# Designing a minibinder against a DUF559 protein

The target is a DUF559 domain-containing protein from a Caulobacteraceae bacterium, or possibly one domain of it.

Target sequence: MKLKSLSPTKRFELLWKNMNGQELIKEHRFHPTRKWRVDFWHSSGVAIEIEGGVWTGGRHTRGKGFIADMEKYNALAEMGILVFRIPAHQINLQWLAPIHDTVQRGGSMSYLKLLKRIEDASV

The site combines a lysine-rich N-terminal loop, a helix running through K10, R11, L14, L15 and N18, and a patch around N92 and L93. The 89-residue binder approaches mainly with helices 3 and 4 and the loop between them.

Starting design: MIKEAKKFLKENGFSDKEIDKLIKKMYKLYKALGGSTDPDELEKILLIFAKIVVQIYEEGDDDDDDDVDLDDLAIIAKAPFLQFKEALQ

The two are predicted to dock like this:
């Protein structure tokens, strides 16, 4: 009998739900002008990326894709966004617990303060 | 008796044969996670596991003949199991 399996993304979603995780937005665009996306997003400034192909040493680890990734993650850092990366084969309680705890504690103070300043200036 | 978990699985379209197989797997996991011999604990936790089984079934491949992946059940069920055990203390 063939076993039913979950994609890494679906495994993350079910695990997060069953940890009583707060609602996440999938495939979120975090940048005002660039088309960058993160796999999962929480409005407190937490981004979650599921990393596939880590062991293969593909083109995205060695060239233009690698540099484009650097630009994306530097932009996330500049915006005060906390970024968690999970290998696709390590989607489990041990890897998700610190992320869950971060969201439960209120996410990124730096990001939230930036949003508050922008909101207050928009009279 | 584990009547609530079996009833839930039946209501969600599993055959008696599939339910028997799933119950055996769920009981194995219960013991592996440190579940006690308390019948009330067993009943409640297996119902939790049955709900997760249905979630995995709904989100996985669309092959209705497949069993639920035991590895996925074990990974996903650990947090609710620990939360239940902590609430009993």
């Amino acid at each position: 009998m063939k076993l039913k399996s979950l994609s890494p993304t679906k495994r993350f979603e079910l695990l997060w739900k069953n940890m009583n995780g707060q609602e996440l937005i999938k495939e979120h665009r975090f940048h005002p002008t660039r088309k960058w996306r993160v796999d999962f997003w929480h409005s407190s400034g937490v981004a979650i990326e599921i990393e596939g192909g880590v062991w293969t040493g593909g083109r995205h680890t060695r060239g233009k894709g690698f540099i484009a990734d650097m630009e994306k993650y530097n932009a996330l850092a500049e915006m005060g966004i906390l970024v968690f990366r999970i290998p696709a084969h390590q989607i489990n309680l041990q890897w998700l617990a610190p992320i869950h705890d971060t969201v439960q504690r209120g996410g990124s103070m730096s990001y939230l303060k930036l949003l508050k300043r922008i909101e207050d200036a928009s009279v | 008796m584990i009547k609530e978990a079996k009833k839930f699985l039946k209501e969600n379209g599993f055959s008696d044969k599939e339910i028997d197989k799933l119950i055996k797997k769920m009981y194995k996991l219960y013991k592996a996670l440190g579940g006690s011999t308390d019948p009330d604990e067993l009943e409640k936790i297996l119902l939790i596991f049955a709900k997760i089984v249905v979630q995995i079934y709904e989100e996985g491949d669309d092959d209705d003949d497949d069993d639920v992946d035991l590895d996925d059940l074990a990974i996903i069920a650990k947090a609710p199991f620990l939360q239940f055990k902590e609430a009993l203390q």

All structures and binding effects here are inferred by computation, not observed. Each round changes the best design so far and is compared with it.

## Round 1: G60S

Binder loop residue G60 grazes the target's K4, S5 and L6. Serine is predicted to leave binding essentially unchanged. It rests against K4, apparently to little benefit, and is not kept.

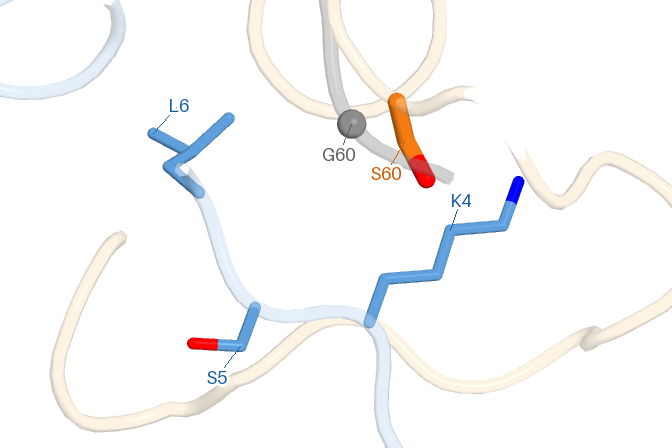
G60S beside target K4, S5 and L6, with the old side chain gray, the new one orange and target residues blue, as in all close-ups. These views use one predicted model apiece and draw its polar contacts as dashes; the description keeps to bonds found in a majority of the models.

## Round 2: I76V and P80K

In binder helix 4, I76 lies against the target's L14, L15 and N18, and P80 meets N18. Together the changes are predicted to impair binding and are dropped. The complex cannot be modelled reliably. Valine may underfill a hydrophobic patch, or lysine may crowd N18, but their effects cannot be separated.

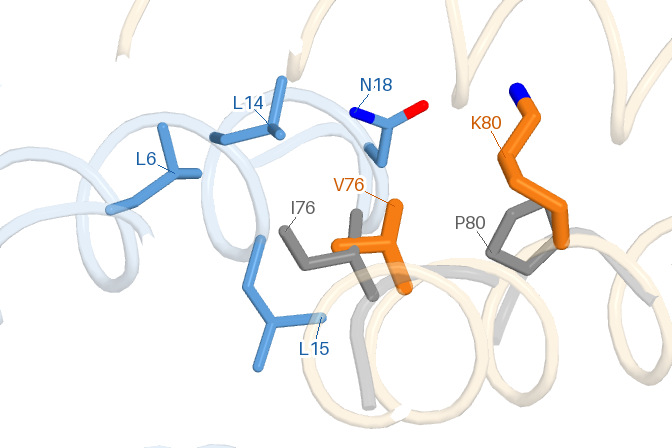
I76V and P80K with target L6, L14, L15 and N18.

## Round 3: E59A

E59, in binder helix 3, contacts the target's L14 and forms a salt bridge with K10, but also sits near the target's E13. Alanine is expected to enhance affinity and is carried forward. It only brushes L6, K10 and L14. Relieving repulsion between the two glutamates may be worth more than the salt bridge.

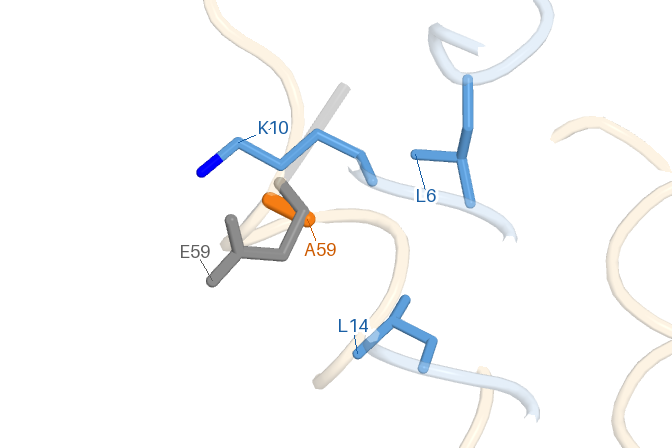
E59A with target L6, K10 and L14.

## Round 4: A79G

A79, in binder helix 4, nestles against the target's M19 and L93. Glycine is computed to be unfavorable, so alanine stays. Only a faint contact with L93 remains. Removing the methyl group probably costs both hydrophobic packing and helix stability.

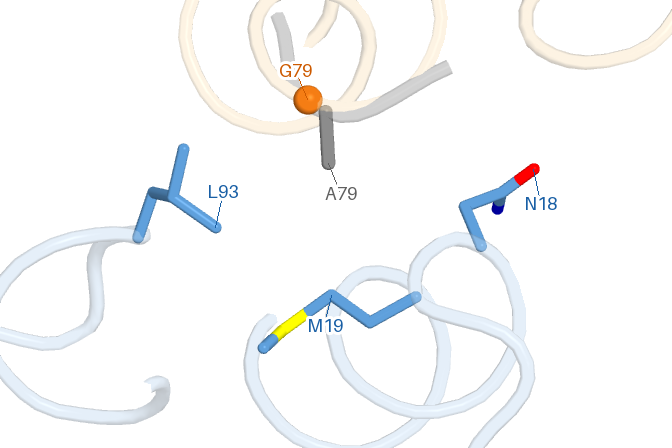
A79G with target N18, M19 and L93.

## Round 5: E18I and A59F

The binder's E18, in helix 2, touches the target's M1, while binder A59 skims L6, K10 and L14. The pair is predicted to impair binding severely and is discarded. No dependable arrangement of the complex emerges. Phenylalanine may be too bulky here, though the loss of E18 could equally be responsible.

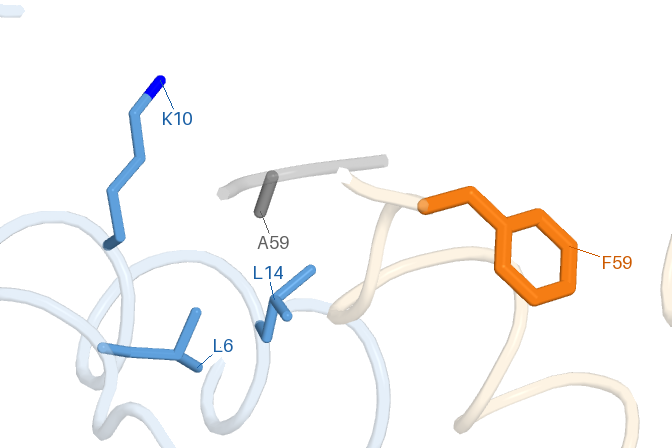
A59F laid onto the earlier design's pose, with target L6, K10 and L14.

## Round 6: P80A

P80 sits within binder helix 4, against the target's N18. Alanine is predicted to improve binding and joins the best design so far. It makes little contact with N18 itself, but binder I75 now reaches target L15, and binder Q83 reaches M19. Proline lacks the amide hydrogen needed for helical hydrogen bonding, so replacing it may let the helix seat better.

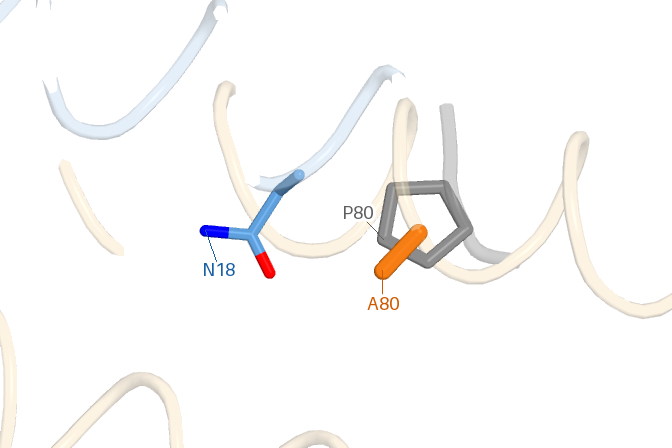
P80A beside target N18.

## Round 7: I75E

I75, also in binder helix 4, touches the target's L15 and N92. Glutamate is computed to be favorable and is retained. It keeps both contacts, adds one with L93 and hydrogen-bonds to that residue's backbone. Elsewhere, binder D71 gains a salt bridge with target R11, and binder A79 meets N18. Glutamate probably suits this spot because its stem can pack while its tip accepts a hydrogen bond, which isoleucine cannot.

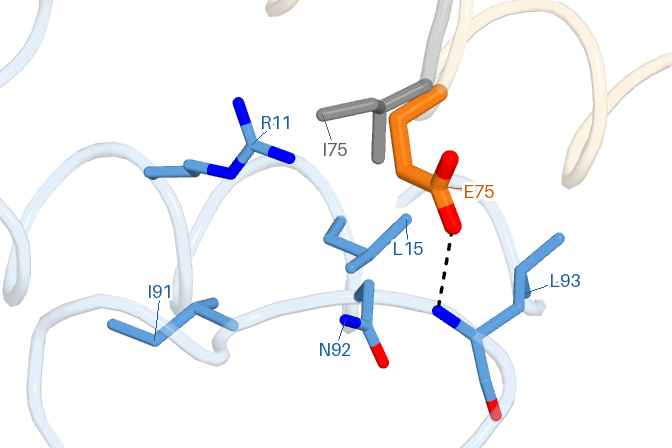
I75E with target R11, L15, I91, N92 and L93.

## Round 8: D72T

D72, in binder helix 4, touches the target's L6, hydrogen-bonds to its backbone and forms a salt bridge with R11. Threonine is expected to reduce affinity sharply and is rejected. It merely leans on R11, making neither polar link.

Binder D69 takes over the bond to L6 and binder I56 reaches L14, but the binder's I52, Q55 and Y57 lose contacts with N18, L14 and K4, respectively. The aspartate seems to hold the wider interface in register.

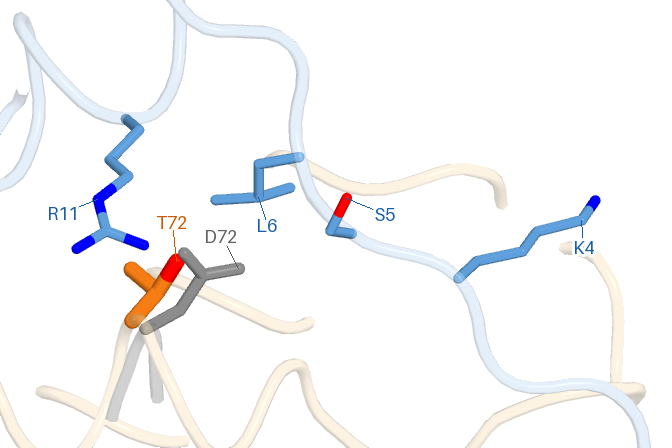
D72T with target K4, S5, L6 and R11.

## Round 9: M26L

M26, in binder helix 2, has no lasting contact with the target. Leucine is computed to be roughly neutral and is not adopted. It too stays clear of the target, as might be expected of a conservative swap outside the interface.

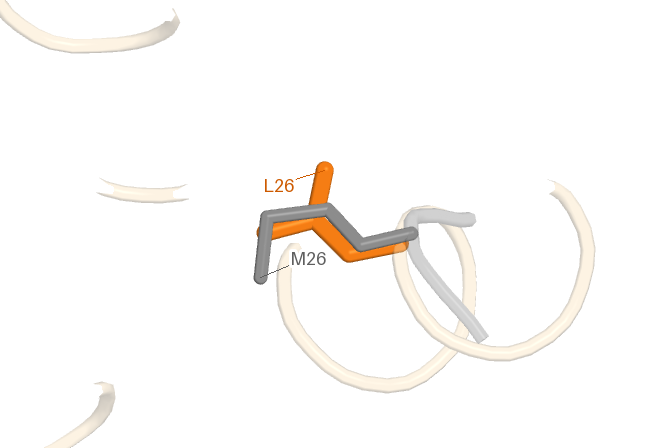
M26L, with no target residue close enough to be drawn.

## Round 10: D72L

This change again replaces the binder aspartate that links the target's L6 backbone to R11. Leucine is predicted to impair binding greatly, and D72 stays.

Leucine lies against R11 and L14, and the binder's D61 and D69 form salt bridges with K10 and R11, respectively. Yet the same three contacts from helix 3 disappear as with threonine. Neither a small polar group nor a larger hydrophobic one appears to replace a carboxylate here.

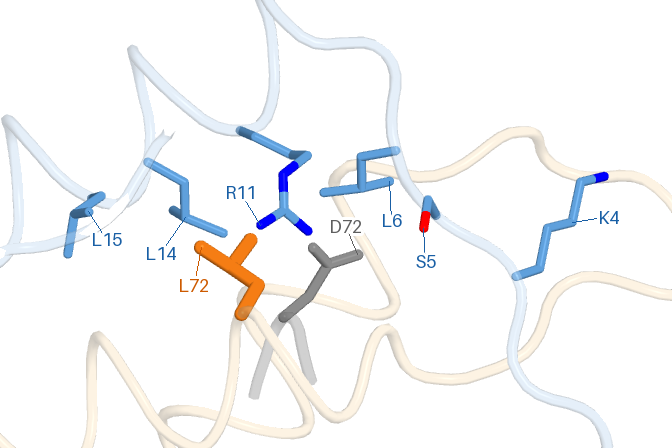
D72L with target K4, S5, L6, R11, L14 and L15.

## Round 11: D69K

Binder loop residue D69 touches the target's L3 and makes a backbone-to-backbone hydrogen bond with K4. Lysine is expected to have little effect on affinity and is not kept. It trades those contacts for one with S5. Tolerance of a charge reversal suggests that this position does not need an acid.

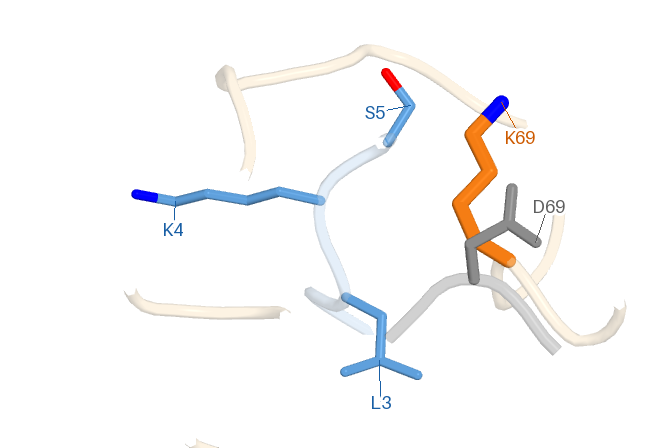
D69K with target L3, K4 and S5.

## Round 12: K25L

K25, in binder helix 2, rests against the target's M1. Leucine is computed to be strongly unfavorable and is set aside. The binder can no longer be placed with any certainty, and that one peripheral contact does not explain so large an effect.

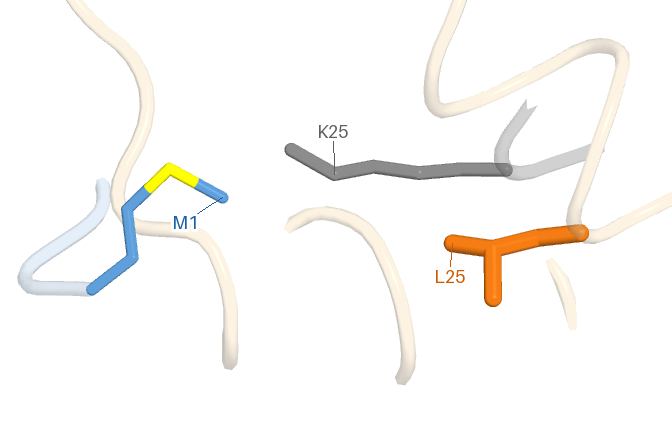
K25L laid onto the earlier design's pose, beside target M1.

## Round 13: D66K and D69N

Both changes fall in the binder's acidic loop, where D66 makes no persistent target contact and D69 engages the target's L3 and K4. Together they are predicted to improve binding, and both are carried forward.

K66 remains free of the target, while N69 hydrogen-bonds to the L3 backbone and touches S5. Binder D61 gains a salt bridge with K4, as binder Y57 loses its backbone hydrogen bond there. Less crowding of negative charge may let the loop settle differently, but neither change can be credited alone.

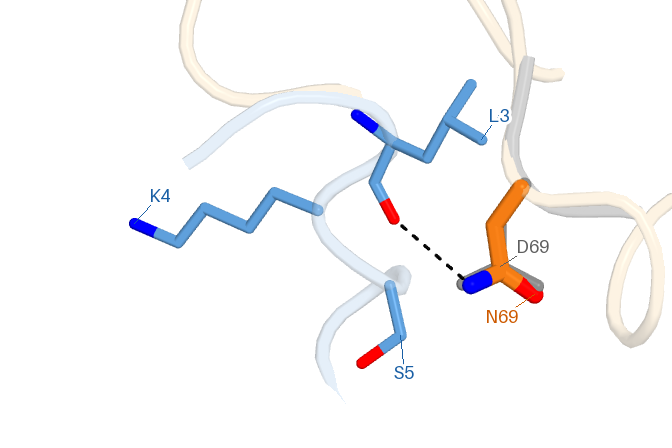
D69N with target L3, K4 and S5.

## Round 14: I52L

I52, in binder helix 3, sits against the target's N18. Leucine is expected to reduce affinity, so isoleucine remains. The new side chain scarcely reaches N18. Although binder A80 now meets that residue, binder Q55 loses both its hydrogen bond to N18 and its contact with L14. Shape probably matters, since these side chains differ only in branching.

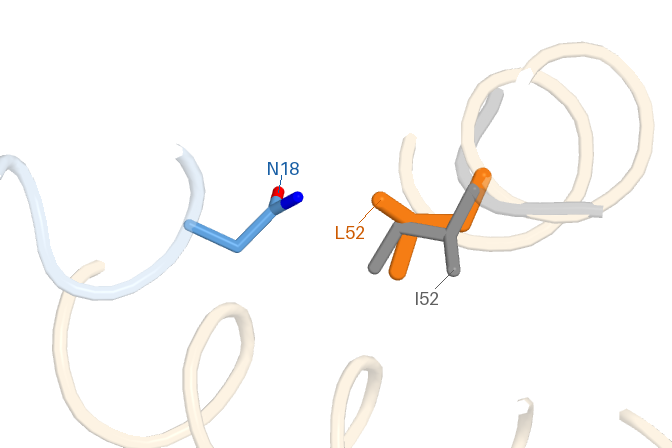
I52L beside target N18.

## Round 15: A59E

Binder A59 now touches the target's K10, and this change restores the original glutamate. It is computed to be unfavorable and is dropped. The salt bridge with K10 returns, but binder D61 loses its bridge to K4 and binder N69 its bond to L3. As in round 3, the ion pair apparently costs more than it returns.

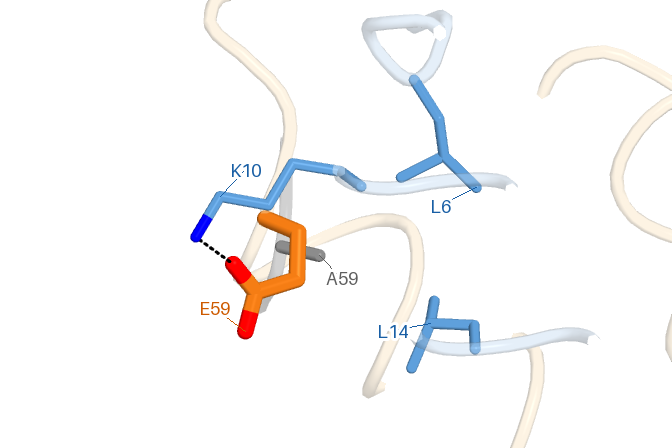
A59E with target L6, K10 and L14.

## Round 16: A79D

Binder A79 lies between the target's N18 and L93. Aspartate is predicted to impair binding severely and is not kept. The resulting complex is too uncertain to interpret, but burying a charge beside leucine is probably costly. Together with glycine's result, this points to a small nonpolar side chain.

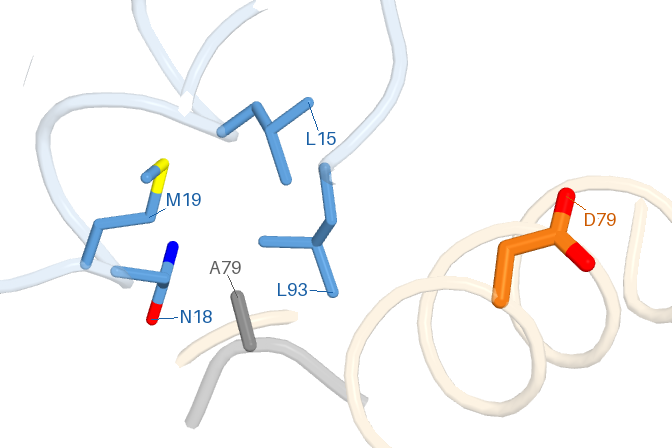
A79D laid onto the earlier design's pose, with target L15, N18, M19 and L93.

## The best design overall

The design from round 13 is best, carrying E59A, D66K, D69N, I75E and P80A. It is predicted to bind far better than the start, with a confidently modelled interface.

Final design: MIKEAKKFLKENGFSDKEIDKLIKKMYKLYKALGGSTDPDELEKILLIFAKIVVQIYEAGDDDDDKDVNLDDLAEIAKAAFLQFKEALQ

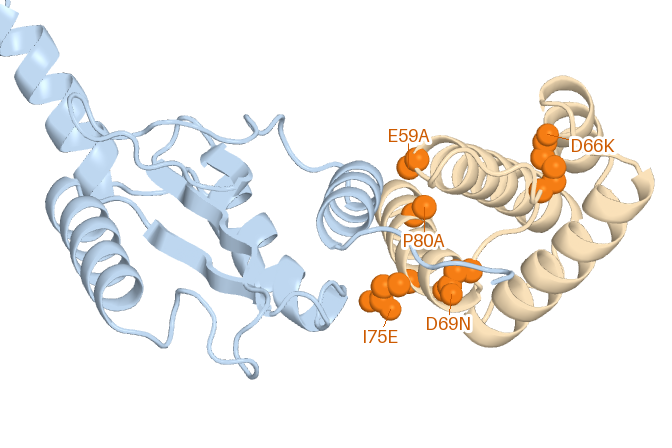
The whole final complex, with the target pale blue, the binder pale orange and side chains that differ from the start as orange spheres.

## What this target wants from a binder

The predictions favor an interface carried by binder helices 3 and 4. Binder D72 supplies a carboxylate that links the target's R11 and L6 backbone, with D71 also pairing with R11. Binder E75 combines packing with a hydrogen bond to the L93 backbone.

The binder's I56 and I76 cover the target's L6, L14 and L15, while Q55 and Q83 hydrogen-bond to N18 and N20, although none of these four is changed alone. At binder position 52, isoleucine is preferred to leucine, and alanine is favored at 59, 79 and 80. In the binder loop, K66 and N69 are favored as a pair.

The predictions argue against removing the charge at binder position 72, and against glycine or aspartate at 79, proline at 80 and leucine at 25. They also disfavor glutamate at 59, even though it offers the target's K10 a salt bridge.